# Changing a nanobody against a Salimicrobium flagellar operon protein

The surface that the nanobody covered on its target, a flagellar operon protein from Salimicrobium, was made of several strands, the loop leading into the C-terminal strand, and the flanks of nearby helices. It offered a mixture of hydrophobic side chains, charged groups and exposed backbone.

Target sequence: MEPKIHRSYHPMPLDVNRERSKPKETDRSFQEVLGQQLTLSKHARQRLEERNIEIPSEQWNKIGEKLTEAKRKGVRDSLVLTKEAVLVVNTNSNTVVTAMDKQSANSRLFTNIDGTIIM

Starting nanobody (VHH): QVQLVETGGGLVQTGGSLRLSCKASGRTSSLNAVGWFRQAPGKERDFVAKIIWSIDVTTYADSVKGRFTISRDNASNMVYLLMNNLKPEDTAVYYCAAPSASLINDYDPDSYDYWGQGTQVTVSS

Computed backbone of the complex, before any changes:
Amino acid sequence: MEPKIHRSYHPMPLDVNRERSKPKETDRSFQEVLGQQLTLSKHARQRLEERNIEIPSEQWNKIGEKLTEAKRKGVRDSLVLTKEAVLVVNTNSNTVVTAMDKQSANSRLFTNIDGTIIM
Amino acid sequence: QVQLVETGGGLVQTGGSLRLSCKASGRTSSLNAVGWFRQAPGKERDFVAKIIWSIDVTTYADSVKGRFTISRDNASNMVYLLMNNLKPEDTAVYYCAAPSASLINDYDPDSYDYWGQGTQVTVSS
């Protein structure tokens, strides 16, 4: 998978000239960086939006922690099950490649998956 | 607090079929996944297949994909492994296993906390 080029590579938090204090924070990142530097692909974002699935920041942080552990244990591609969604995440790129609601995932066979995280 | 018991092993000819069963009992409401492993003589336990309890999502090891099918019956707390087109290299003790929490690495037996006693499958030529 080829990474998209976005402006999230500096050593400090990107969007704050002073922090969250502003009237309107524009999201200037072309790739959304989620807790633990997990990236949400355009496809995965579109799927979550289409199904009105919201994953809170703190849940993203916990997912990132679990994925860091999974990577250390040799997992290359993991399913992540949340309350409302199933995510497919590549641990090498730290990218959520796709997402679907649990109804769409029901009884589905997934290939090339060697890890499973249940939230 | 979960107990797993396998049945259905036996002797079968190459090309034959067997269905293994795994009965889960105890505190099964916390059960989130069941996997099958197998251990051939002199080898480590190898992952075979997994099913996620709540939504029946499945994955398989490459060596069994297309020949084996994992399924479950929600009403009876049974998990099945249907093994078709068996080969001598499928000879092993087959175990069902379950994690107490998240799995992390599906292929790693250390990710699973509950194990059945195993059932022998022998495939003769």

Residues are numbered sequentially along each chain, not by an antibody scheme. At the start, the binder's CDR2 lay along target residues Ala105 to Phe110, its CDR3 paired with the backbone at target Asp114 and Thr116, and its CDR1 touched target Ile118.

All structures and outcomes here were computed from models of the interface, not measured. Each design was made from, and compared with, the best one so far, called the template.

## 1. Asn105→Ser and Asp106→Asn

Together, Asn105→Ser and Asp106→Asn in CDR3 were predicted to diminish binding. Binder Asn105 had hydrogen-bonded to the backbone of target Lys73 and packed against target Val75, but the shorter serine only grazed them. Binder Asn106 gained a hydrogen bond to the backbone of target Ile113 and lost aspartate's bond to target Thr116. Either change could have contributed, and neither was kept.

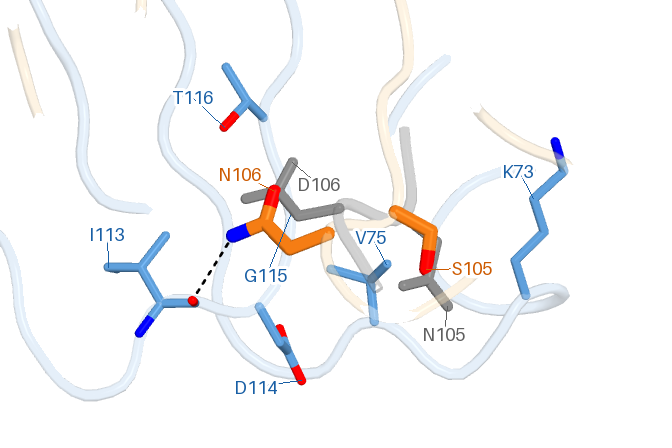
Binder Asn105→Ser and Asp106→Asn near target Lys73, Val75 and Ile113 to Thr116, with old side chains gray, new ones orange and target residues blue. Only one of the repeated predictions is pictured each time, with dashes for its possible hydrogen bonds; only those that persist from model to model count as bonds in the text.

## 2. Asp56→Asn and Ile104→Lys

The design with Asp56→Asn in CDR2 and Ile104→Lys in CDR3 underperformed badly in silico. In the template, binder Asp56 rested against target Ser107, and binder Ile104 paired its backbone with target Thr116. The changes removed a negative charge and added a positive one, but no reliable complex emerged to show which mattered.

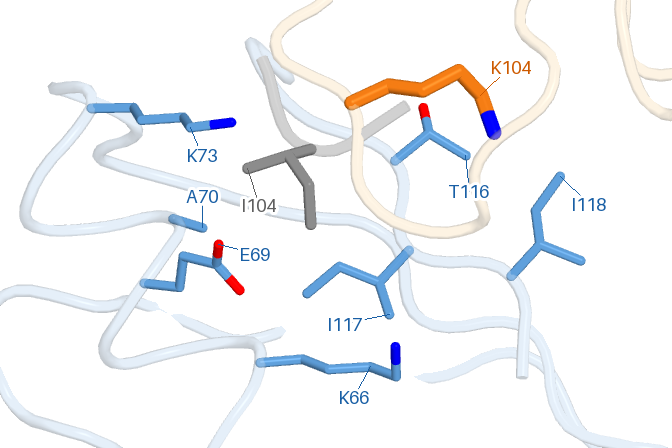
Binder Ile104→Lys, with target Lys66, Glu69, Ala70, Lys73 and Thr116 to Ile118.

## 3. Asp106→Glu

Asp106→Glu was predicted to diminish binding sharply. Like aspartate, the binder's glutamate paired with the backbone of target Asp114, packed against target Asp114 and Gly115, and hydrogen-bonded to target Thr116. It even added a bond to the Thr116 backbone. The contacts therefore did not explain the loss, though the longer side chain may have fitted with strain.

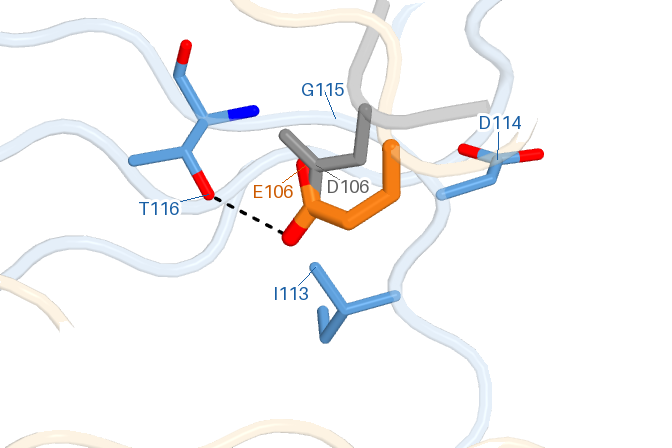
Binder Asp106→Glu beside target Ile113, Asp114, Gly115 and Thr116.

## 4. Asp106→Asn

On its own, Asp106→Asn underperformed in silico. The binder's asparagine retained aspartate's contacts and reached the backbone of target Ile113, while binder Thr59 lost its packing against that residue. Since the two side chains are nearly the same size, the result suggested that the negative charge was useful. Glutamate had shown that charge alone was not enough.

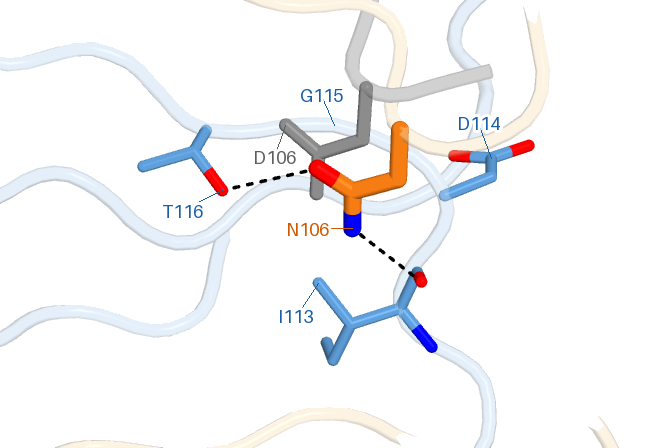
Binder Asp106→Asn next to target Ile113 through Thr116.

## 5. Ile104→Tyr

A large drop in predicted binding followed Ile104→Tyr. The binder's tyrosine preserved the backbone bond to target Thr116 and also packed against it, and neighboring binder Leu103 gained contact with target Lys66. These gains left the result unexplained. Possibly the broad aromatic ring suited the space less well than a compact, branched side chain.

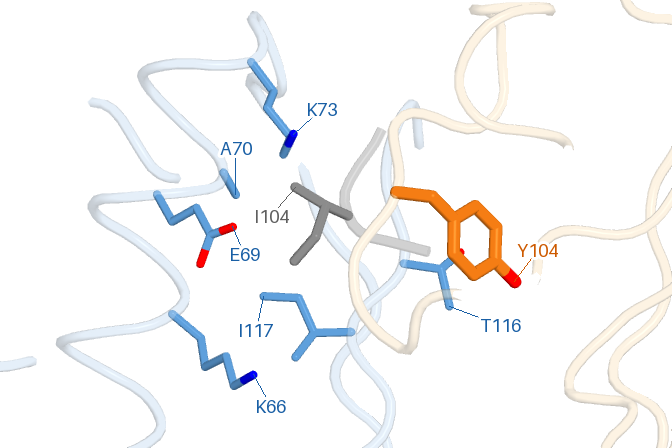
Binder Ile104→Tyr among target Lys66, Glu69, Ala70, Lys73, Thr116 and Ile117.

## 6. Asp106→Ser

With Asp106→Ser, the design fell far short of the template in silico. The binder's serine kept only the backbone pairing with target Asp114, losing the packing against target Asp114 and Gly115 and the hydrogen bond to target Thr116. Small and uncharged, it apparently could not do the work of the carboxylate.

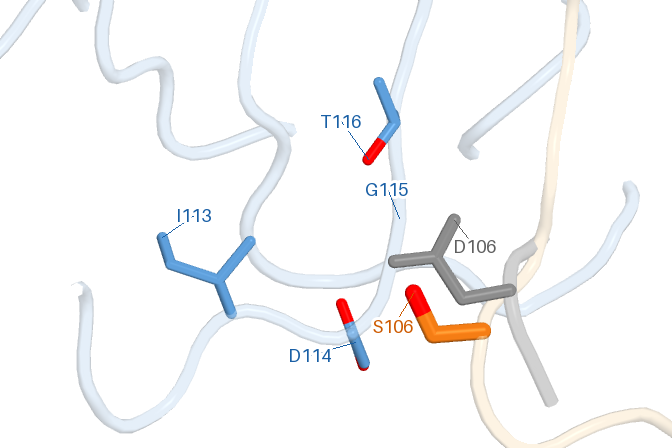
Binder Asp106→Ser facing target Ile113 to Thr116.

## 7. Thr58→Pro

Thr58→Pro in CDR2 was predicted to boost binding. Binder Thr58 had formed backbone hydrogen bonds with target Arg108 and Phe110, whereas proline, which has no backbone NH to donate, only brushed that loop. Binder Ile52 meanwhile shifted its packing from target Leu81 to Thr116. The direct contacts did not account for the gain, but proline's ring may have held CDR2 in a favorable shape. This design became the template.

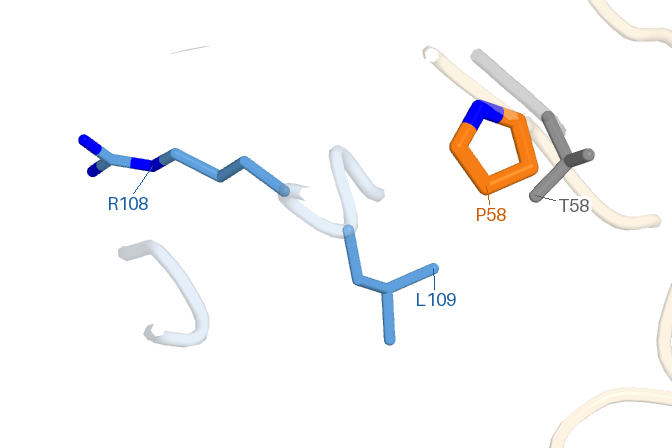
Binder Thr58→Pro alongside target Arg108 and Leu109.

## 8. Ile104→Tyr and Asp106→Asn

Combining Ile104→Tyr with Asp106→Asn gave a design that underperformed the Pro58 template in silico. Binder Tyr104 matched isoleucine's backbone bond and packing at target Thr116, and binder Asn106 again reached the backbone of target Ile113. Binder Ile52, however, lost contact with target Thr116. Each change had been unfavorable alone on the earlier template, and their separate effects here were unknown.

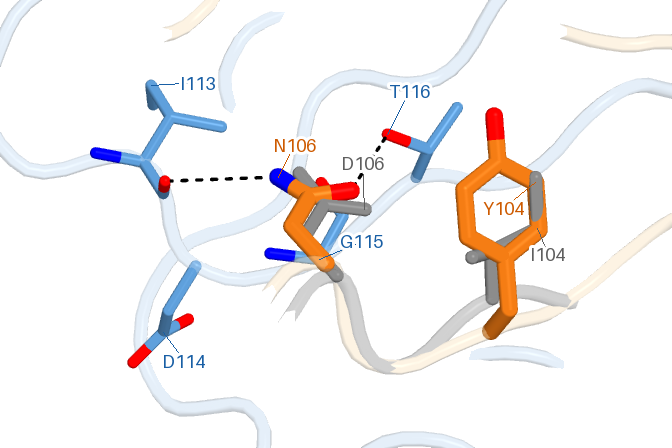
Binder Ile104→Tyr and Asp106→Asn, with target Ile113 to Thr116.

## 9. Ile104→Gln

Ile104→Gln was predicted to diminish binding greatly. The binder's glutamine kept the backbone bond and the packing at target Thr116, so no lost contact explained the decline. As with tyrosine, a polar group had replaced part of a purely hydrocarbon side chain, perhaps at a cost in burial or in the shape of CDR3.

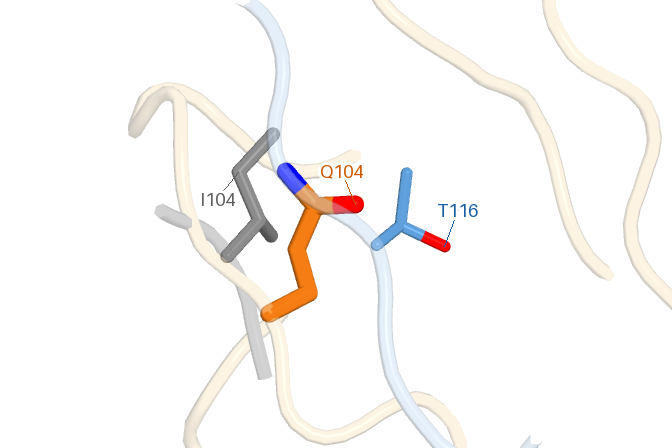
Binder Ile104→Gln against target Thr116.

## 10. Asn32→Asp and Ile104→Val

Asn32→Asp in CDR1, paired with Ile104→Val, underperformed by a wide margin in silico. Binder Asp32 still touched target Ile118, but placed a charge beside that hydrophobic side chain. Binder Val104, a carbon smaller than isoleucine, kept its backbone bond to target Thr116 and no longer packed against it. Both were plausible costs that this design could not separate.

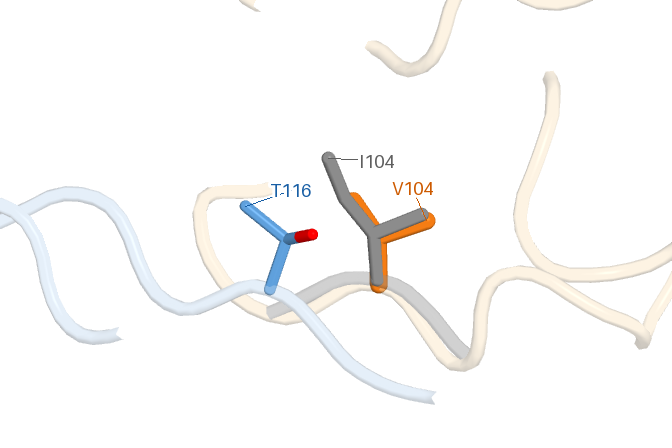
Binder Ile104→Val near target Thr116.

## 11. Asn32→Phe and Ile55→Leu

Predicted binding fell steeply with Asn32→Phe and Ile55→Leu. Binder Phe32 packed against target Ile118, as asparagine had. In CDR2, binder Leu55 retained isoleucine's contacts with target Leu81 and Lys102 but lost target Asn106, while binder Ile52 regained target Leu81. The ring's bulk or leucine's different branching may have disturbed the fit, although such modest contact shifts hardly explained so large a loss.

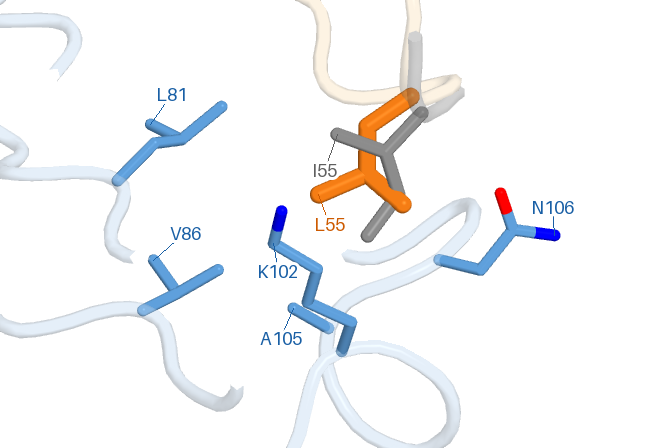
Binder Ile55→Leu amid target Leu81, Val86, Lys102, Ala105 and Asn106.

## 12. Val57→Gly and Ile104→Leu

The changes Val57→Gly and Ile104→Leu left the design far behind the template in silico. Binder Val57 had packed against target Ala105 and Phe110, which glycine has no side chain to do, and leucine altered the branching of the binder residue next to target Thr116. The complex could not be modelled with confidence, so the cause remained uncertain.

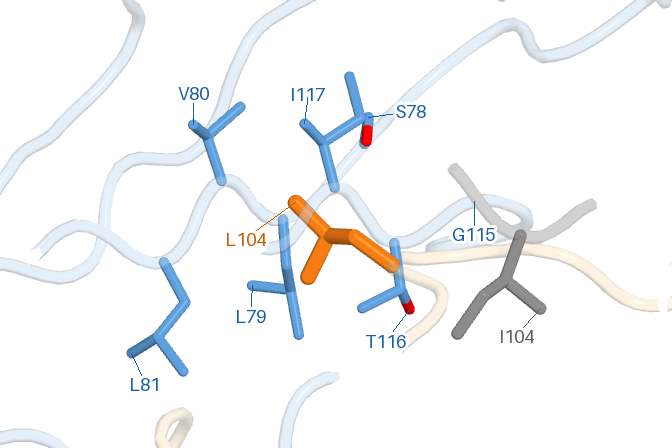
Binder Ile104→Leu laid onto the template's pose, with target Ser78 to Leu81 and Gly115 to Ile117.

## 13. Lys50→Arg

Lys50→Arg in CDR2 was predicted to diminish binding. The binder's arginine preserved both the positive charge and the hydrogen bond to target Thr116, and binder Ile52 picked up target Leu81. No lost contact explained this result, but the wide guanidinium group may have been harder to accommodate than lysine's small amino group.

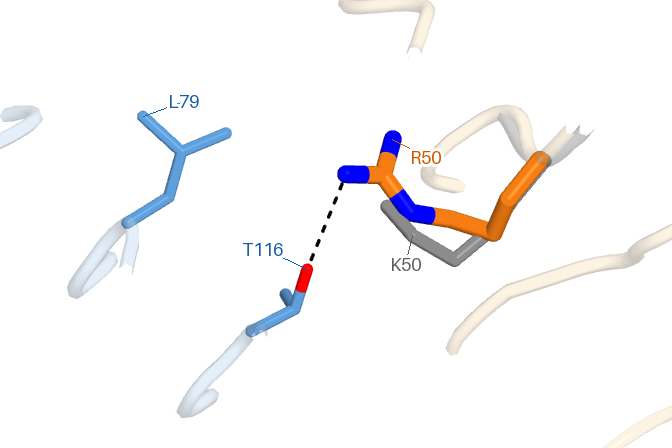
Binder Lys50→Arg with target Leu79 and Thr116.

## 14. Asn32→Phe and Val57→Pro

In silico, Asn32→Phe with Val57→Pro underperformed severely. The changes replaced the binder residues lying against target Ile118 and against target Ala105 and Phe110, and no dependable binding arrangement was found. A proline directly before binder Pro58 might have overconstrained CDR2, but Phe32 had also been part of an earlier poor design.

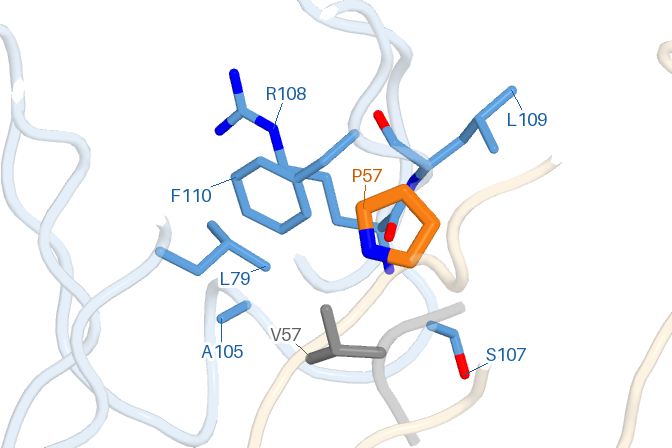
Binder Val57→Pro laid onto the template's pose, near target Leu79, Ala105 and Ser107 to Phe110.

## 15. Pro58→Val

Pro58→Val was predicted to diminish binding. The binder's valine packed against target Leu109 and restored a backbone bond to target Phe110, while binder Ile52 moved from target Thr116 back to Leu81. Valine thus resembled the original threonine, which also made more direct contact than proline yet fared worse. This supported the inference that loop shape mattered most at this position.

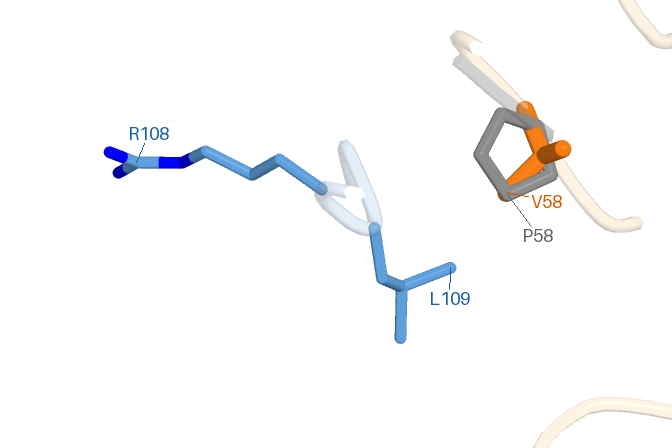
Binder Pro58→Val beside target Arg108 and Leu109.

## 16. Lys50→Thr

For Lys50→Thr, the predicted loss of binding was large. The binder's short threonine made no stable contact with the target, giving up lysine's hydrogen bond to target Thr116. Among other rearrangements, binder Val57 lost target Ala105, and binder Asp56 lost its bond to target Asn106. New contacts, such as binder Ile104 against target Ala70, did not compensate. Taken with arginine, this suggested a need for a long but slender side chain.

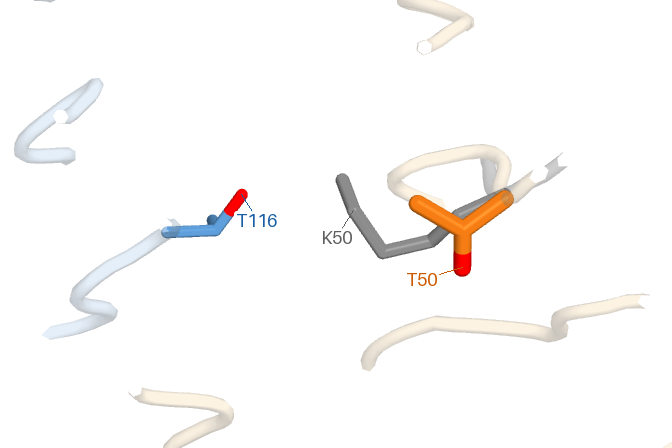
Binder Lys50→Thr opposite target Thr116.

## 17. Ile55→Glu and Ser102→Tyr

The design carrying Ile55→Glu in CDR2 and Ser102→Tyr in CDR3 underperformed heavily in silico. Binder Ile55 had packed against target Leu81, Lys102 and Asn106, and binder Ser102 had hydrogen-bonded to target Lys66 and paired with the backbone of target Ile118. A charge beside the leucine or a large ring in place of serine could have been disruptive, but the model gave no trustworthy placement to tell.

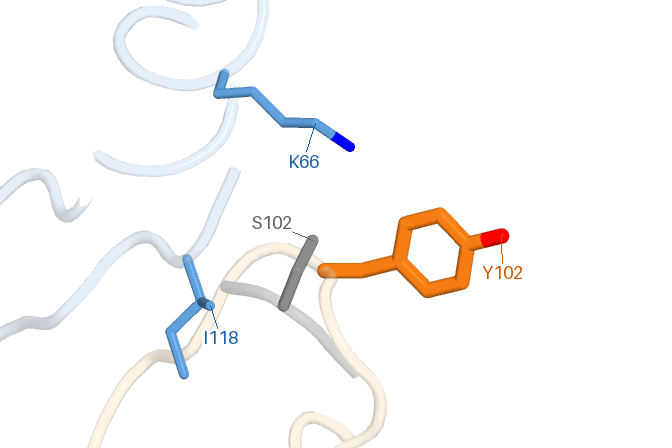
Binder Ser102→Tyr near target Lys66 and Ile118.

## 18. Thr59→Asn and Asn105→Lys

With Thr59→Asn in CDR2 and Asn105→Lys in CDR3, the design outperformed the template in silico. Binder Thr59 had only skimmed target Leu79, Phe110 and Ile113, whereas asparagine's amide hydrogen-bonded to the Ile113 backbone. Binder Lys105 kept the bond to the backbone of target Lys73 and the contact with target Val75, and its long chain added packing against Lys73. Binder Tyr107 lost contact with target Asp114. Either change could have supplied the gain, and both were kept.

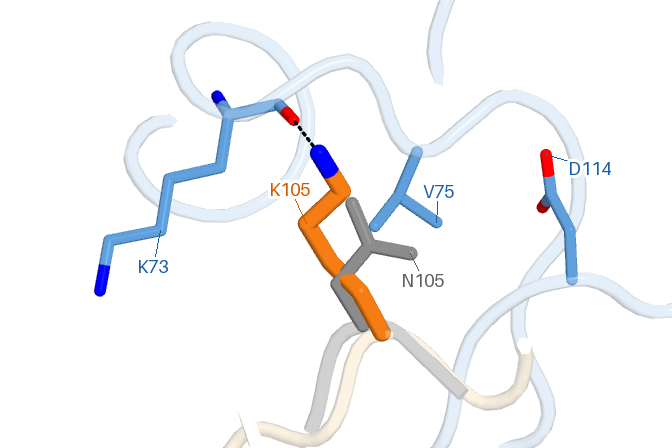
Binder Asn105→Lys with target Lys73, Val75 and Asp114.

## The best design and what the target wanted

The best design carried Thr58→Pro, Thr59→Asn and Asn105→Lys. It far outperformed the starting nanobody in silico, and its interface was modelled with confidence.

Final sequence: QVQLVETGGGLVQTGGSLRLSCKASGRTSSLNAVGWFRQAPGKERDFVAKIIWSIDVPNYADSVKGRFTISRDNASNMVYLLMNNLKPEDTAVYYCAAPSASLIKDYDPDSYDYWGQGTQVTVSS

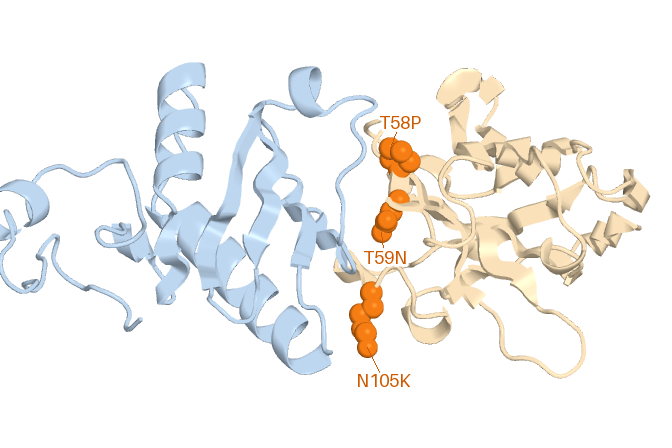
The whole final complex, with the target pale blue, the binder pale orange and the side chains that differ from the start as orange spheres.

The predictions favored a binder whose CDR3 paired with the backbone of target Asp114, Thr116 and Ile118. Around target Thr116, they preferred a slender lysine at binder position 50, a branched hydrophobic isoleucine at 104 and a short acidic aspartate at 106. Every replacement tested alone at these positions was unfavorable, even the conservative ones.

In CDR2, the models favored a rigid proline at binder position 58. They also favored an amide at 59, reaching the backbone of target Ile113, together with a long lysine at 105 in CDR3, lying against target Lys73 and Val75.

Binder Ile55 and Val57 covered the hydrophobic patch of target Leu81, Ala105 and Phe110, while binder Asn32, Asp56 and Ser102 supplied small polar side chains near target Ile118, Ser107 and Lys66, respectively. These were changed only in pairs, so the case for keeping each was weaker.

Above all, the predictions argued against altering the size, shape or charge of the binder side chains around target Thr116, even when a replacement appeared to add contacts.